The target is D-ribose pyranase from Paenibacillaceae, an enzyme that interconverts the ring forms of ribose. Its binding site spans helices and neighbouring loops, with exposed hydrophobic side chains bordered by charged and polar ones. The starting binder is a 72-residue minibinder with two helices. All structures here are computed, and each effect comes from comparing modelled interfaces, with nothing measured.

Target sequence: MKRTGILHKELGACLAGIGHYDQLTLVSCLYGIPKEATVIDLALVRGMPKMKAVLEAIHNEIHIEKLTIASEMKIHHEELYRYIDEIFTDTSIEAVPNDSLKQTAALSKCFIRTGENVIFSNIIIQAGYSV

Starting binder: GFDFSYYFYLFLELAQRYRRLQERLEEGPNEEDREELETLQAELEQIAAQIEQAAERRAARYRERRRSRRGG

Here is the predicted structure of the unmutated complex.
């Protein structure tokens, strides 16, 4: 793929630097990201890109060993919940209360902000090694 | 098939241009910049739709594979 811009380079550097046991968090535009955190801001226009698209892009780039999602997602963002359940059949999926998710997300190597505007849509990704 | 990665990163490139145009328009009106912003908005919406459709096609393929494994 031909490199096309600085945001592509920043996202690529983040994903290439993720090792086993490292985590990154995809967040909605509503999320309060920690002040000192590394942020890749993809939120261009309200609603774009959506969480599903960003998750798919990352899934194409790295091996995902575990996803952590809010237990509230099943009710409050049923479409995203179903997508995750359908795609990640060989992945460990943990659902935790949103407050617990926020505490764990604070440990992330980087945050990727999406244009997603639905509450309880944030996703913690733990990478596995590629063979 | 559909080159998801190509269109995803094209989306990001156009998104950065869109944001830069918005910043310029905040500094002062410019008709050419406003017209380009509207064009980019339409292009971004089309590419985003294609990306979403590709993600749904992948989900559909996973559903098909699961039925085949469980089917008897």
């Amino acid at each position: 793929m031909k490199r096309t811009g600085i945001l592509h380079k920043e996202l690529g550097a983040c994903l290439a630097g993720i090792g086993h046991y490292d985590q990154l968090t995809l967040v909605s535009c509503l999320y309060g990201i920690p002040k000192e955190a590394t942020v890749i801001d993809l939120a261009l226009v309200r609603g774009m890109p959506k969480m599903k698209a960003v998750l798919e892009a990352i899934h194409n780039e790295i091996h995902i060993e575990k996803l952590t999602i809010a237990s509230e997602m099943k009710i409050h963002h049923e479409e995203l919940y179903r997508y995750i359940d359908e795609i990640f059949t060989d992945t460990s999926i943990e659902a935790v209360p949103n407050d617990s998710l926020k505490q764990t997300a604070a440990l992330s190597k980087c945050f990727i902000r999406t244009g997603e505007n639905v509450i309880f849509s944030n996703i913690i990704i733990q990478a596995g090694y590629s063979v | 098939g559909f080159d998801f990665s190509y269109y995803f990163y094209l989306f990001l490139e156009l998104a950065q241009r869109y944001r830069r145009l918005q910043e310029r328009l905040e500094e002062g009106p410019n008709e050419e910049d406003r017209e380009e912003l509207e064009t980019l908005q339409a292009e971004l919406e089309q590419i985003a739709a294609q990306i979403e459709q590709a993600a749904e096609r992948r989900a559909a393929r996973y559903r098909e594979r699961r039925r085949s494994r469980r089917g008897g």

Each step mutates the parent sequence, the best design up to that point, and is judged against it.

Introducing arginine in place of the binder's Glu56 is predicted to lower affinity sharply. The glutamate, on the second helix, forms a salt bridge with target Lys52, though it also lies near target Glu79. The variant cannot be placed reliably on the target, which suggests that attraction to Lys52 matters more than repulsion from Glu79.

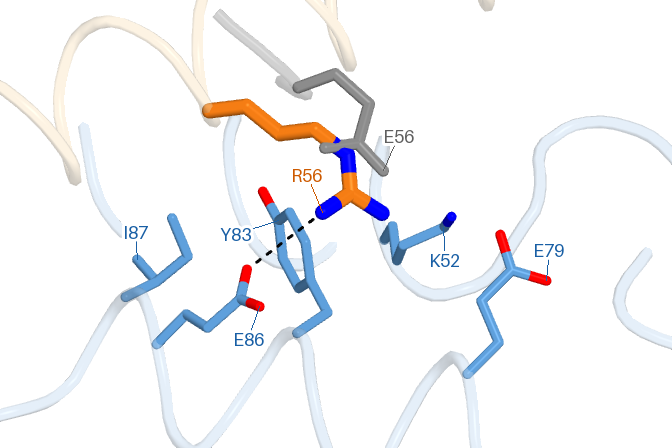
Arginine in place of binder Glu56 near target Lys52 and Glu79, with the old side chain gray, the new one orange and the target's residues blue. Throughout, dashed lines are the polar contacts of just the one model drawn; the discussion ignores those that don't recur across predictions.

With phenylalanine in place of Leu44, the binder is predicted to fall far short of the parent sequence. This second-helix leucine only grazes target Met48, and the variant finds no convincing position. There may be too little room for a rigid ring.

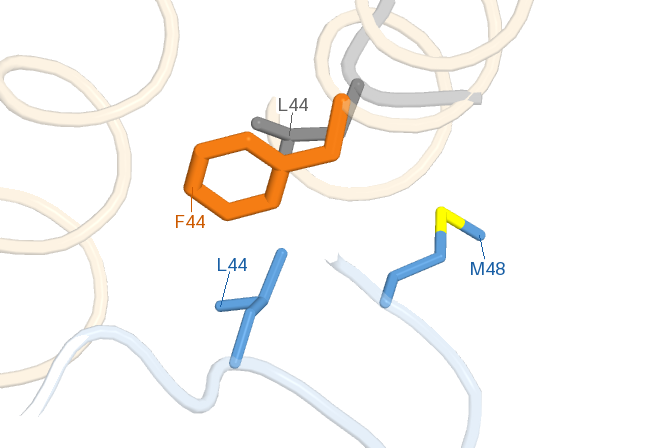
Phenylalanine in place of binder Leu44, with target Leu44 and Met48.

Were the binder to take on serine in place of Gln16 and glutamine in place of Arg19, the expected result would be a large loss of binding. These first-helix residues rest against target Leu7 and Leu44, respectively. Shorter side chains may not reach as well, but the variant has no dependable binding mode and neither mutation can be singled out.

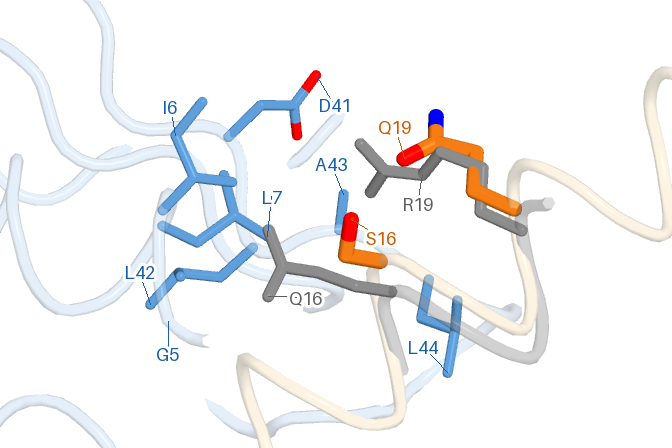
Serine in place of binder Gln16 and glutamine in place of Arg19, with target Leu7, Asp41 and Leu44.

Isoleucine in place of Tyr18, with phenylalanine in place of Ala48, is likely to make a much poorer binder. Tyr18 on the first helix lies against target Val45, and Ala48 on the second against target Met48. The model cannot settle on a complex, perhaps because one mutation removes a broad ring while the other crowds a close contact.

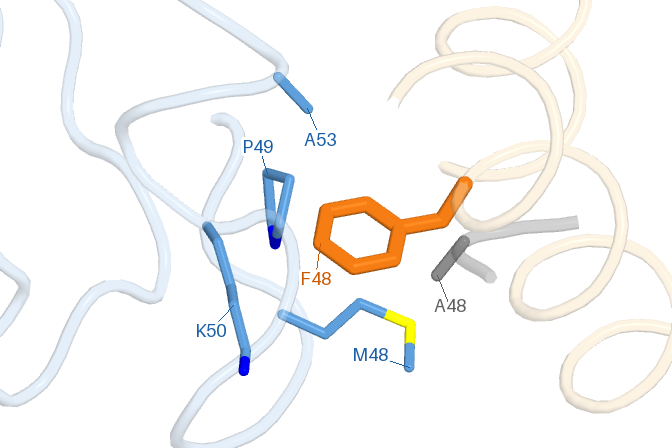
Phenylalanine in place of binder Ala48, with target Met48 and Pro49.

The variant with alanine in place of Ser5, glutamine in place of Arg19 and asparagine in place of Glu52 looks far worse in the prediction. In the parent sequence, Ser5 brushes target Asn60 and Glu61, Arg19 meets target Leu44, and Glu52 leans on target Lys50 while pairing with target Lys52. No reliable complex emerges. Losing that salt bridge could contribute, as could the Arg19 mutation shared with an earlier step.

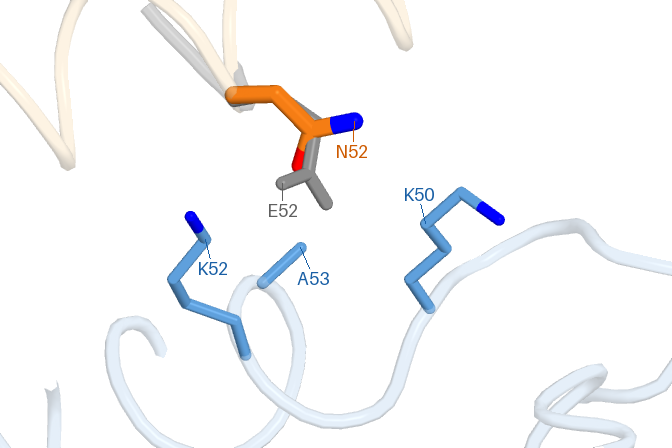
Asparagine in place of binder Glu52, overlaid on the earlier design's pose, with target Lys50, Lys52 and Ala53.

Introducing alanine in place of Leu44, lysine in place of Glu45 and isoleucine in place of Ala59 raises the predicted affinity. All lie on the second helix, and the binder shifts on the target. Ala44 now sits against target Leu44, and position 45 moves from target Met48 to Val45. Ile59 keeps the alanine's contacts with target Tyr83 and Ile87 and also reaches Lys52, plausibly filling that patch more fully.

On the first helix, Ser5 gains hydrogen bonds to target Asn60 and Glu61, and Phe11 trades target Met48 for Leu42. Phe8 leaves target Val54, and Tyr18 leaves target Val45. The credit belongs to the mutations as a group, and this variant becomes the parent sequence.

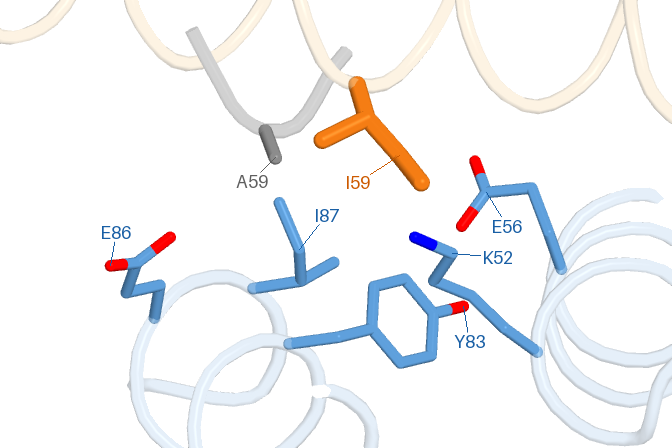
Isoleucine in place of binder Ala59, with target Lys52, Tyr83 and Ile87.

With serine in place of Gly1, the binder is predicted to outperform the parent sequence. Either residue, at the tip of the chain, makes only glancing contact with target Asn60, so the contacts do not explain the gain. The serine is carried forward.

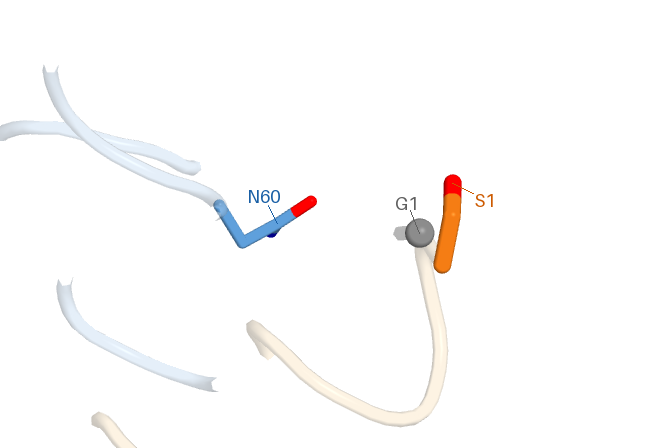
Serine in place of binder Gly1, with target Asn60.

Were the binder to take on serine in place of Arg58, the predicted result would be weaker binding. This second-helix arginine lies along target Glu56 and Asn60, with a salt bridge to the former and a hydrogen bond to the latter. Serine hydrogen-bonds to both but has no charge, a likely reason for the loss. Binder Ser5 also loses its bond to target Asn60, and binder Gln41 its bond to the backbone of target Leu44.

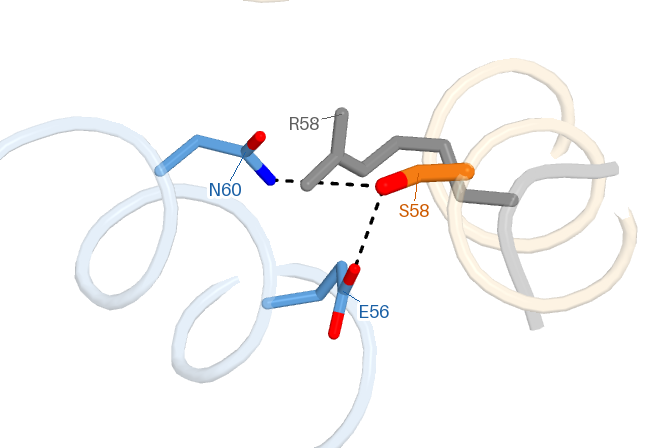
Serine in place of binder Arg58, with target Glu56 and Asn60.

Tyrosine in place of Glu13, asparagine in place of Gln16 and phenylalanine in place of Gln41 are together expected to make a far poorer binder. Tyr13 reaches target Leu7, where the glutamate had no lasting contact, and position 16 still just skims target Glu10. On the second helix, Phe41 covers target Leu44 and Val45 but cannot make the glutamine's backbone hydrogen bond. The added packing may not repay that loss, although the cause is not isolated.

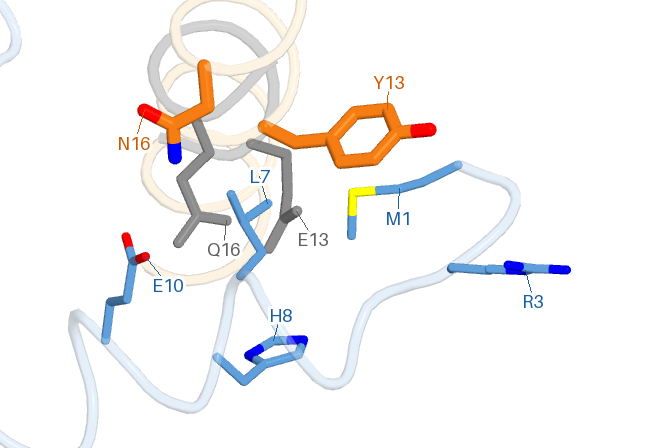
Tyrosine in place of binder Glu13 and asparagine in place of Gln16, with target Leu7, His8 and Glu10.

The variant with proline in place of Ser5, serine in place of Tyr9 and serine in place of Tyr62 looks like a much worse binder in the model. Pro5 touches target Glu61 but gives up the hydrogen bonds to it and Asn60. Tyr9 nestles among target Thr4, Leu7, His8 and Leu11 and hydrogen-bonds to Glu61, whereas serine hardly reaches Ile6 and Leu7. Toward the end of the second helix, Ser62 swaps packing on target Ile87 for a bond to the backbone of Glu86. Any of these losses could matter.

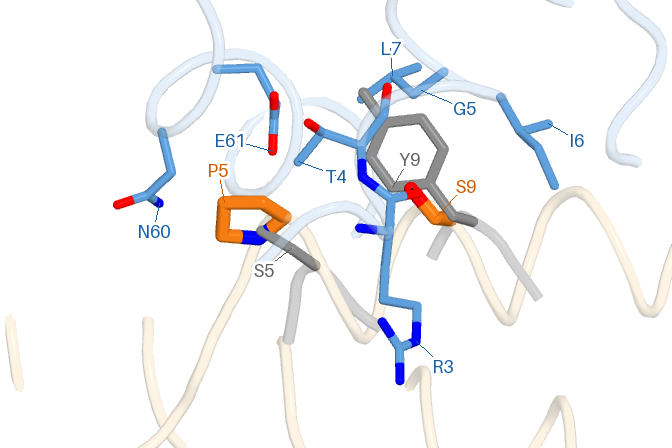
Serine in place of binder Tyr9 and proline in place of Ser5, with target Ile6, Leu7, Asn60 and Glu61.

Introducing glycine in place of Gln16 leaves the predicted affinity about the same. The glutamine is at the fringe of target Glu10, and glycine is similarly marginal near Ile6 and Leu7. This side chain appears to contribute little in the current pose, and the parent sequence keeps its glutamine.

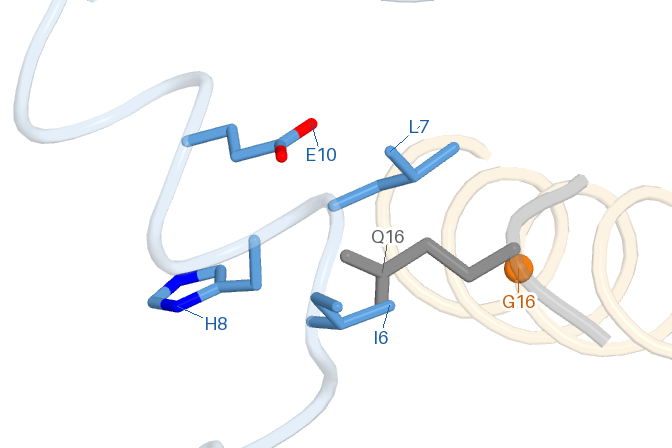
Glycine in place of binder Gln16, with target Ile6, Leu7 and Glu10.

With aspartate in place of Glu13 and valine in place of Asp33, the binder is predicted to do better than the parent sequence. Asp13 hydrogen-bonds to target His8, which the longer glutamate did not hold. Binder Tyr9 gains a bond to the backbone of that histidine, and binder Glu52 now rests on target Ala53. Position 33, on the second helix, has no persistent target contact either way. The bonds to His8 are an appealing explanation, but the mutations are not tested apart. Both are carried forward.

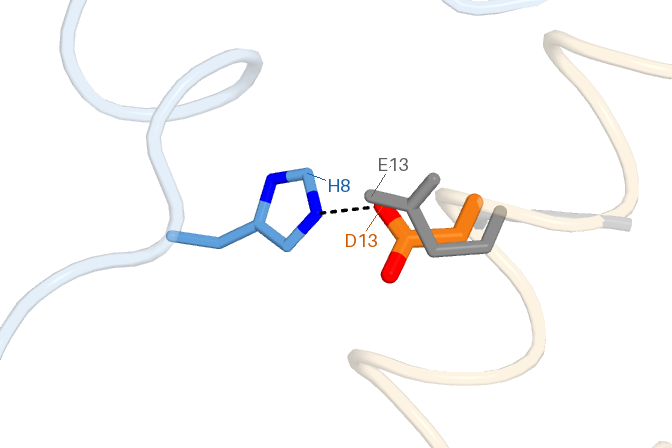
Aspartate in place of binder Glu13, with target His8.

Were the binder to take on serine in place of Tyr9, the expected result would be a steep loss of binding. The tyrosine now packs against target Leu7, His8 and Glu61, and hydrogen-bonds to Glu61 and the backbone of Ile6 and His8. Serine only brushes target Arg3 and Ile6, and new packing by binder Phe8 and Phe11 does not compensate. Made alone, this mutation points to the tyrosine as an anchor, probably because it combines reach, a broad ring and hydrogen bonding.

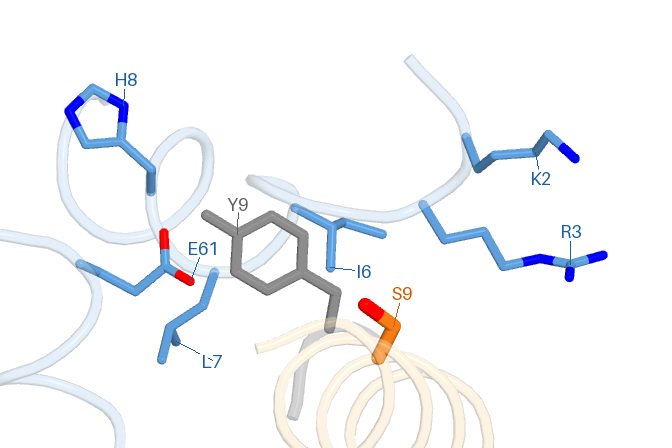
Serine in place of binder Tyr9, with target Ile6, Leu7, His8 and Glu61.

Phenylalanine in place of Arg58 is likely to give a much poorer binder. The ring can replace neither the salt bridge to target Glu56 nor the hydrogen bond to target Asn60, and no trustworthy complex is found. Together with the serine result, this suggests that the position needs positive charge, and that bulk is no substitute.

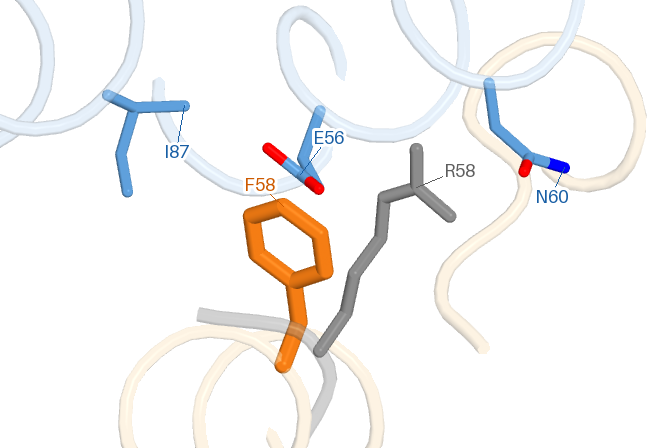
Phenylalanine in place of binder Arg58, overlaid on the earlier design's pose, with target Glu56 and Asn60.

The variant with leucine in place of Ala15 looks far weaker in the prediction. The first-helix alanine sits against target Leu44, and leucine also reaches target Leu7 and Leu42. However, the binder shifts: Phe4 leaves target Ala57, Phe8 leaves target Ile58, and Ser5 loses its bond to target Asn60. The larger side chain seems to act as a wedge, gaining local contacts at the expense of the helix's fit.

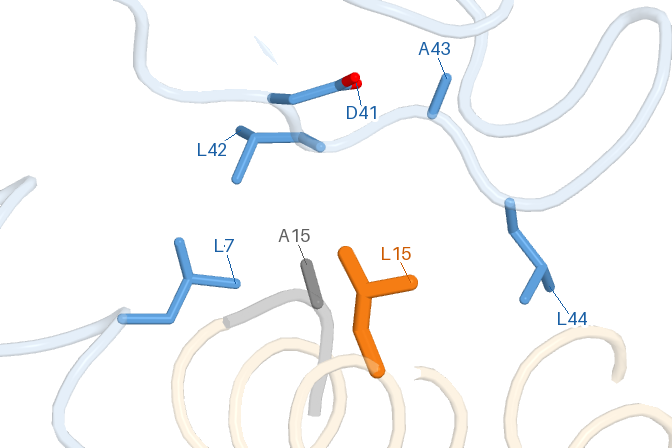
Leucine in place of binder Ala15, with target Leu7, Leu42 and Leu44.

Introducing glutamine in place of Leu25, phenylalanine in place of Ile51 and serine in place of Arg58 greatly lowers the predicted affinity. Position 25, on the first helix, stays clear of the target. On the second, Ile51 only grazes target Ala53, while phenylalanine spreads over Pro49, Ala53, Val54 and Ala57. Yet Ser58 forfeits the salt bridge, and hydrogen bonds disappear from binder Ser5 to target Asn60 and from binder Tyr9 and Asp13 to target His8. Ser58 was already unfavorable alone, so the ring's own effect is unclear.

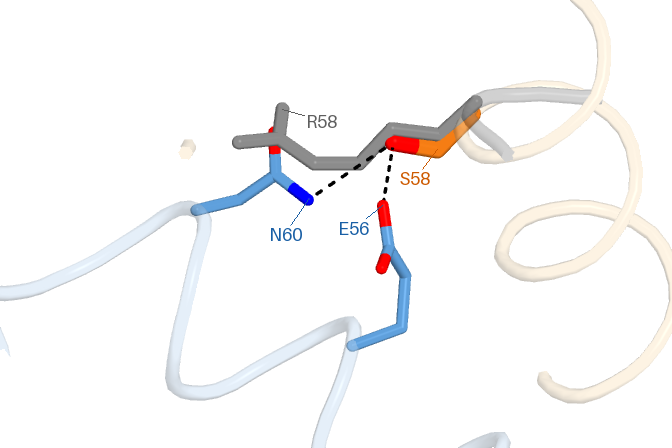
Serine in place of binder Arg58, with target Glu56 and Asn60.

With glycine in place of Gln16, serine in place of Arg58 and arginine in place of Glu64, the binder is predicted to underperform the parent sequence by a wide margin. Neither Gly16 nor Arg64, late in the second helix, holds a target contact. Ser58 hydrogen-bonds to target Glu56 but loses the salt bridge and the contact with Asn60. The same bonds from binder Ser5, Tyr9 and Asp13 vanish again. Ser58 is a likely contributor, though it may not explain the whole drop.

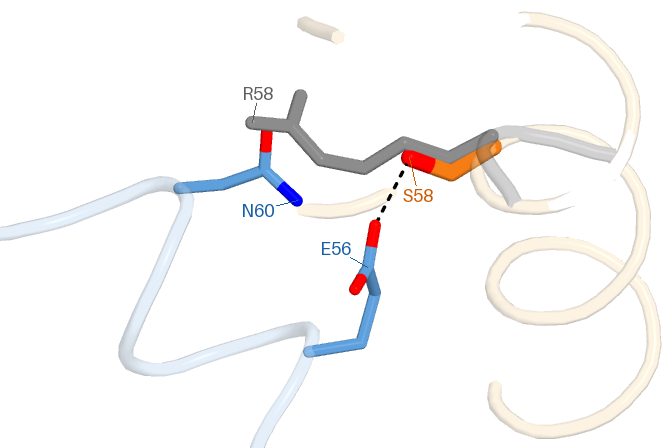
Serine in place of binder Arg58, shown beside target Glu56 and Asn60.

The best design overall is the parent sequence that carries Ser1, Asp13, Val33, Ala44, Lys45 and Ile59. It is predicted to bind far better than the starting design, and its interface is modelled with confidence.

Final binder: SFDFSYYFYLFLDLAQRYRRLQERLEEGPNEEVREELETLQAEAKQIAAQIEQAAERRIARYRERRRSRRGG

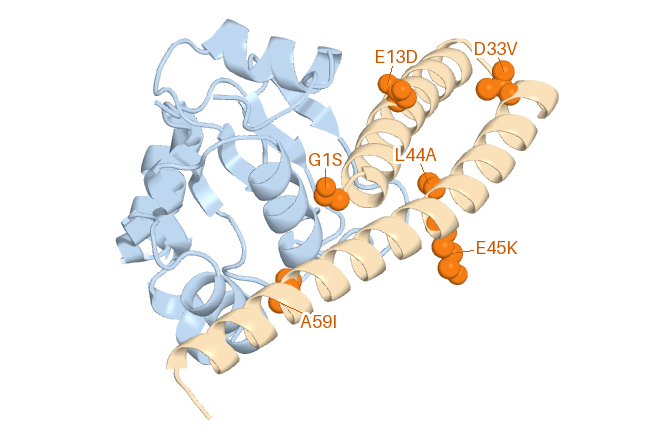
The whole final complex, with the target pale blue, the binder pale orange and the side chains that differ from the start as orange spheres.

For this target, the predictions favor a binder with tyrosine at position 9, spanning target Leu7, His8 and Glu61, and arginine at 58, facing target Glu56 and Asn60. They also favor glutamate at binder position 56, opposite target Lys52, and a small residue at 15, against target Leu44. Single mutations support each of these choices.

With less direct evidence, they favor short polar side chains at binder position 5 for target Asn60 and Glu61 and at 13 for target His8. The same goes for glutamine at 41 and alanine at 44 beside target Leu44, and isoleucine at 59 against target Lys52 and Tyr83. Binder Phe4, Phe8, Phe11 and Leu12 supply hydrophobic packing but are never varied, while position 16 appears tolerant. The changes to avoid are shrinking Tyr9, removing the charge at 58, reversing it at 56, and adding bulk at 15 or 44.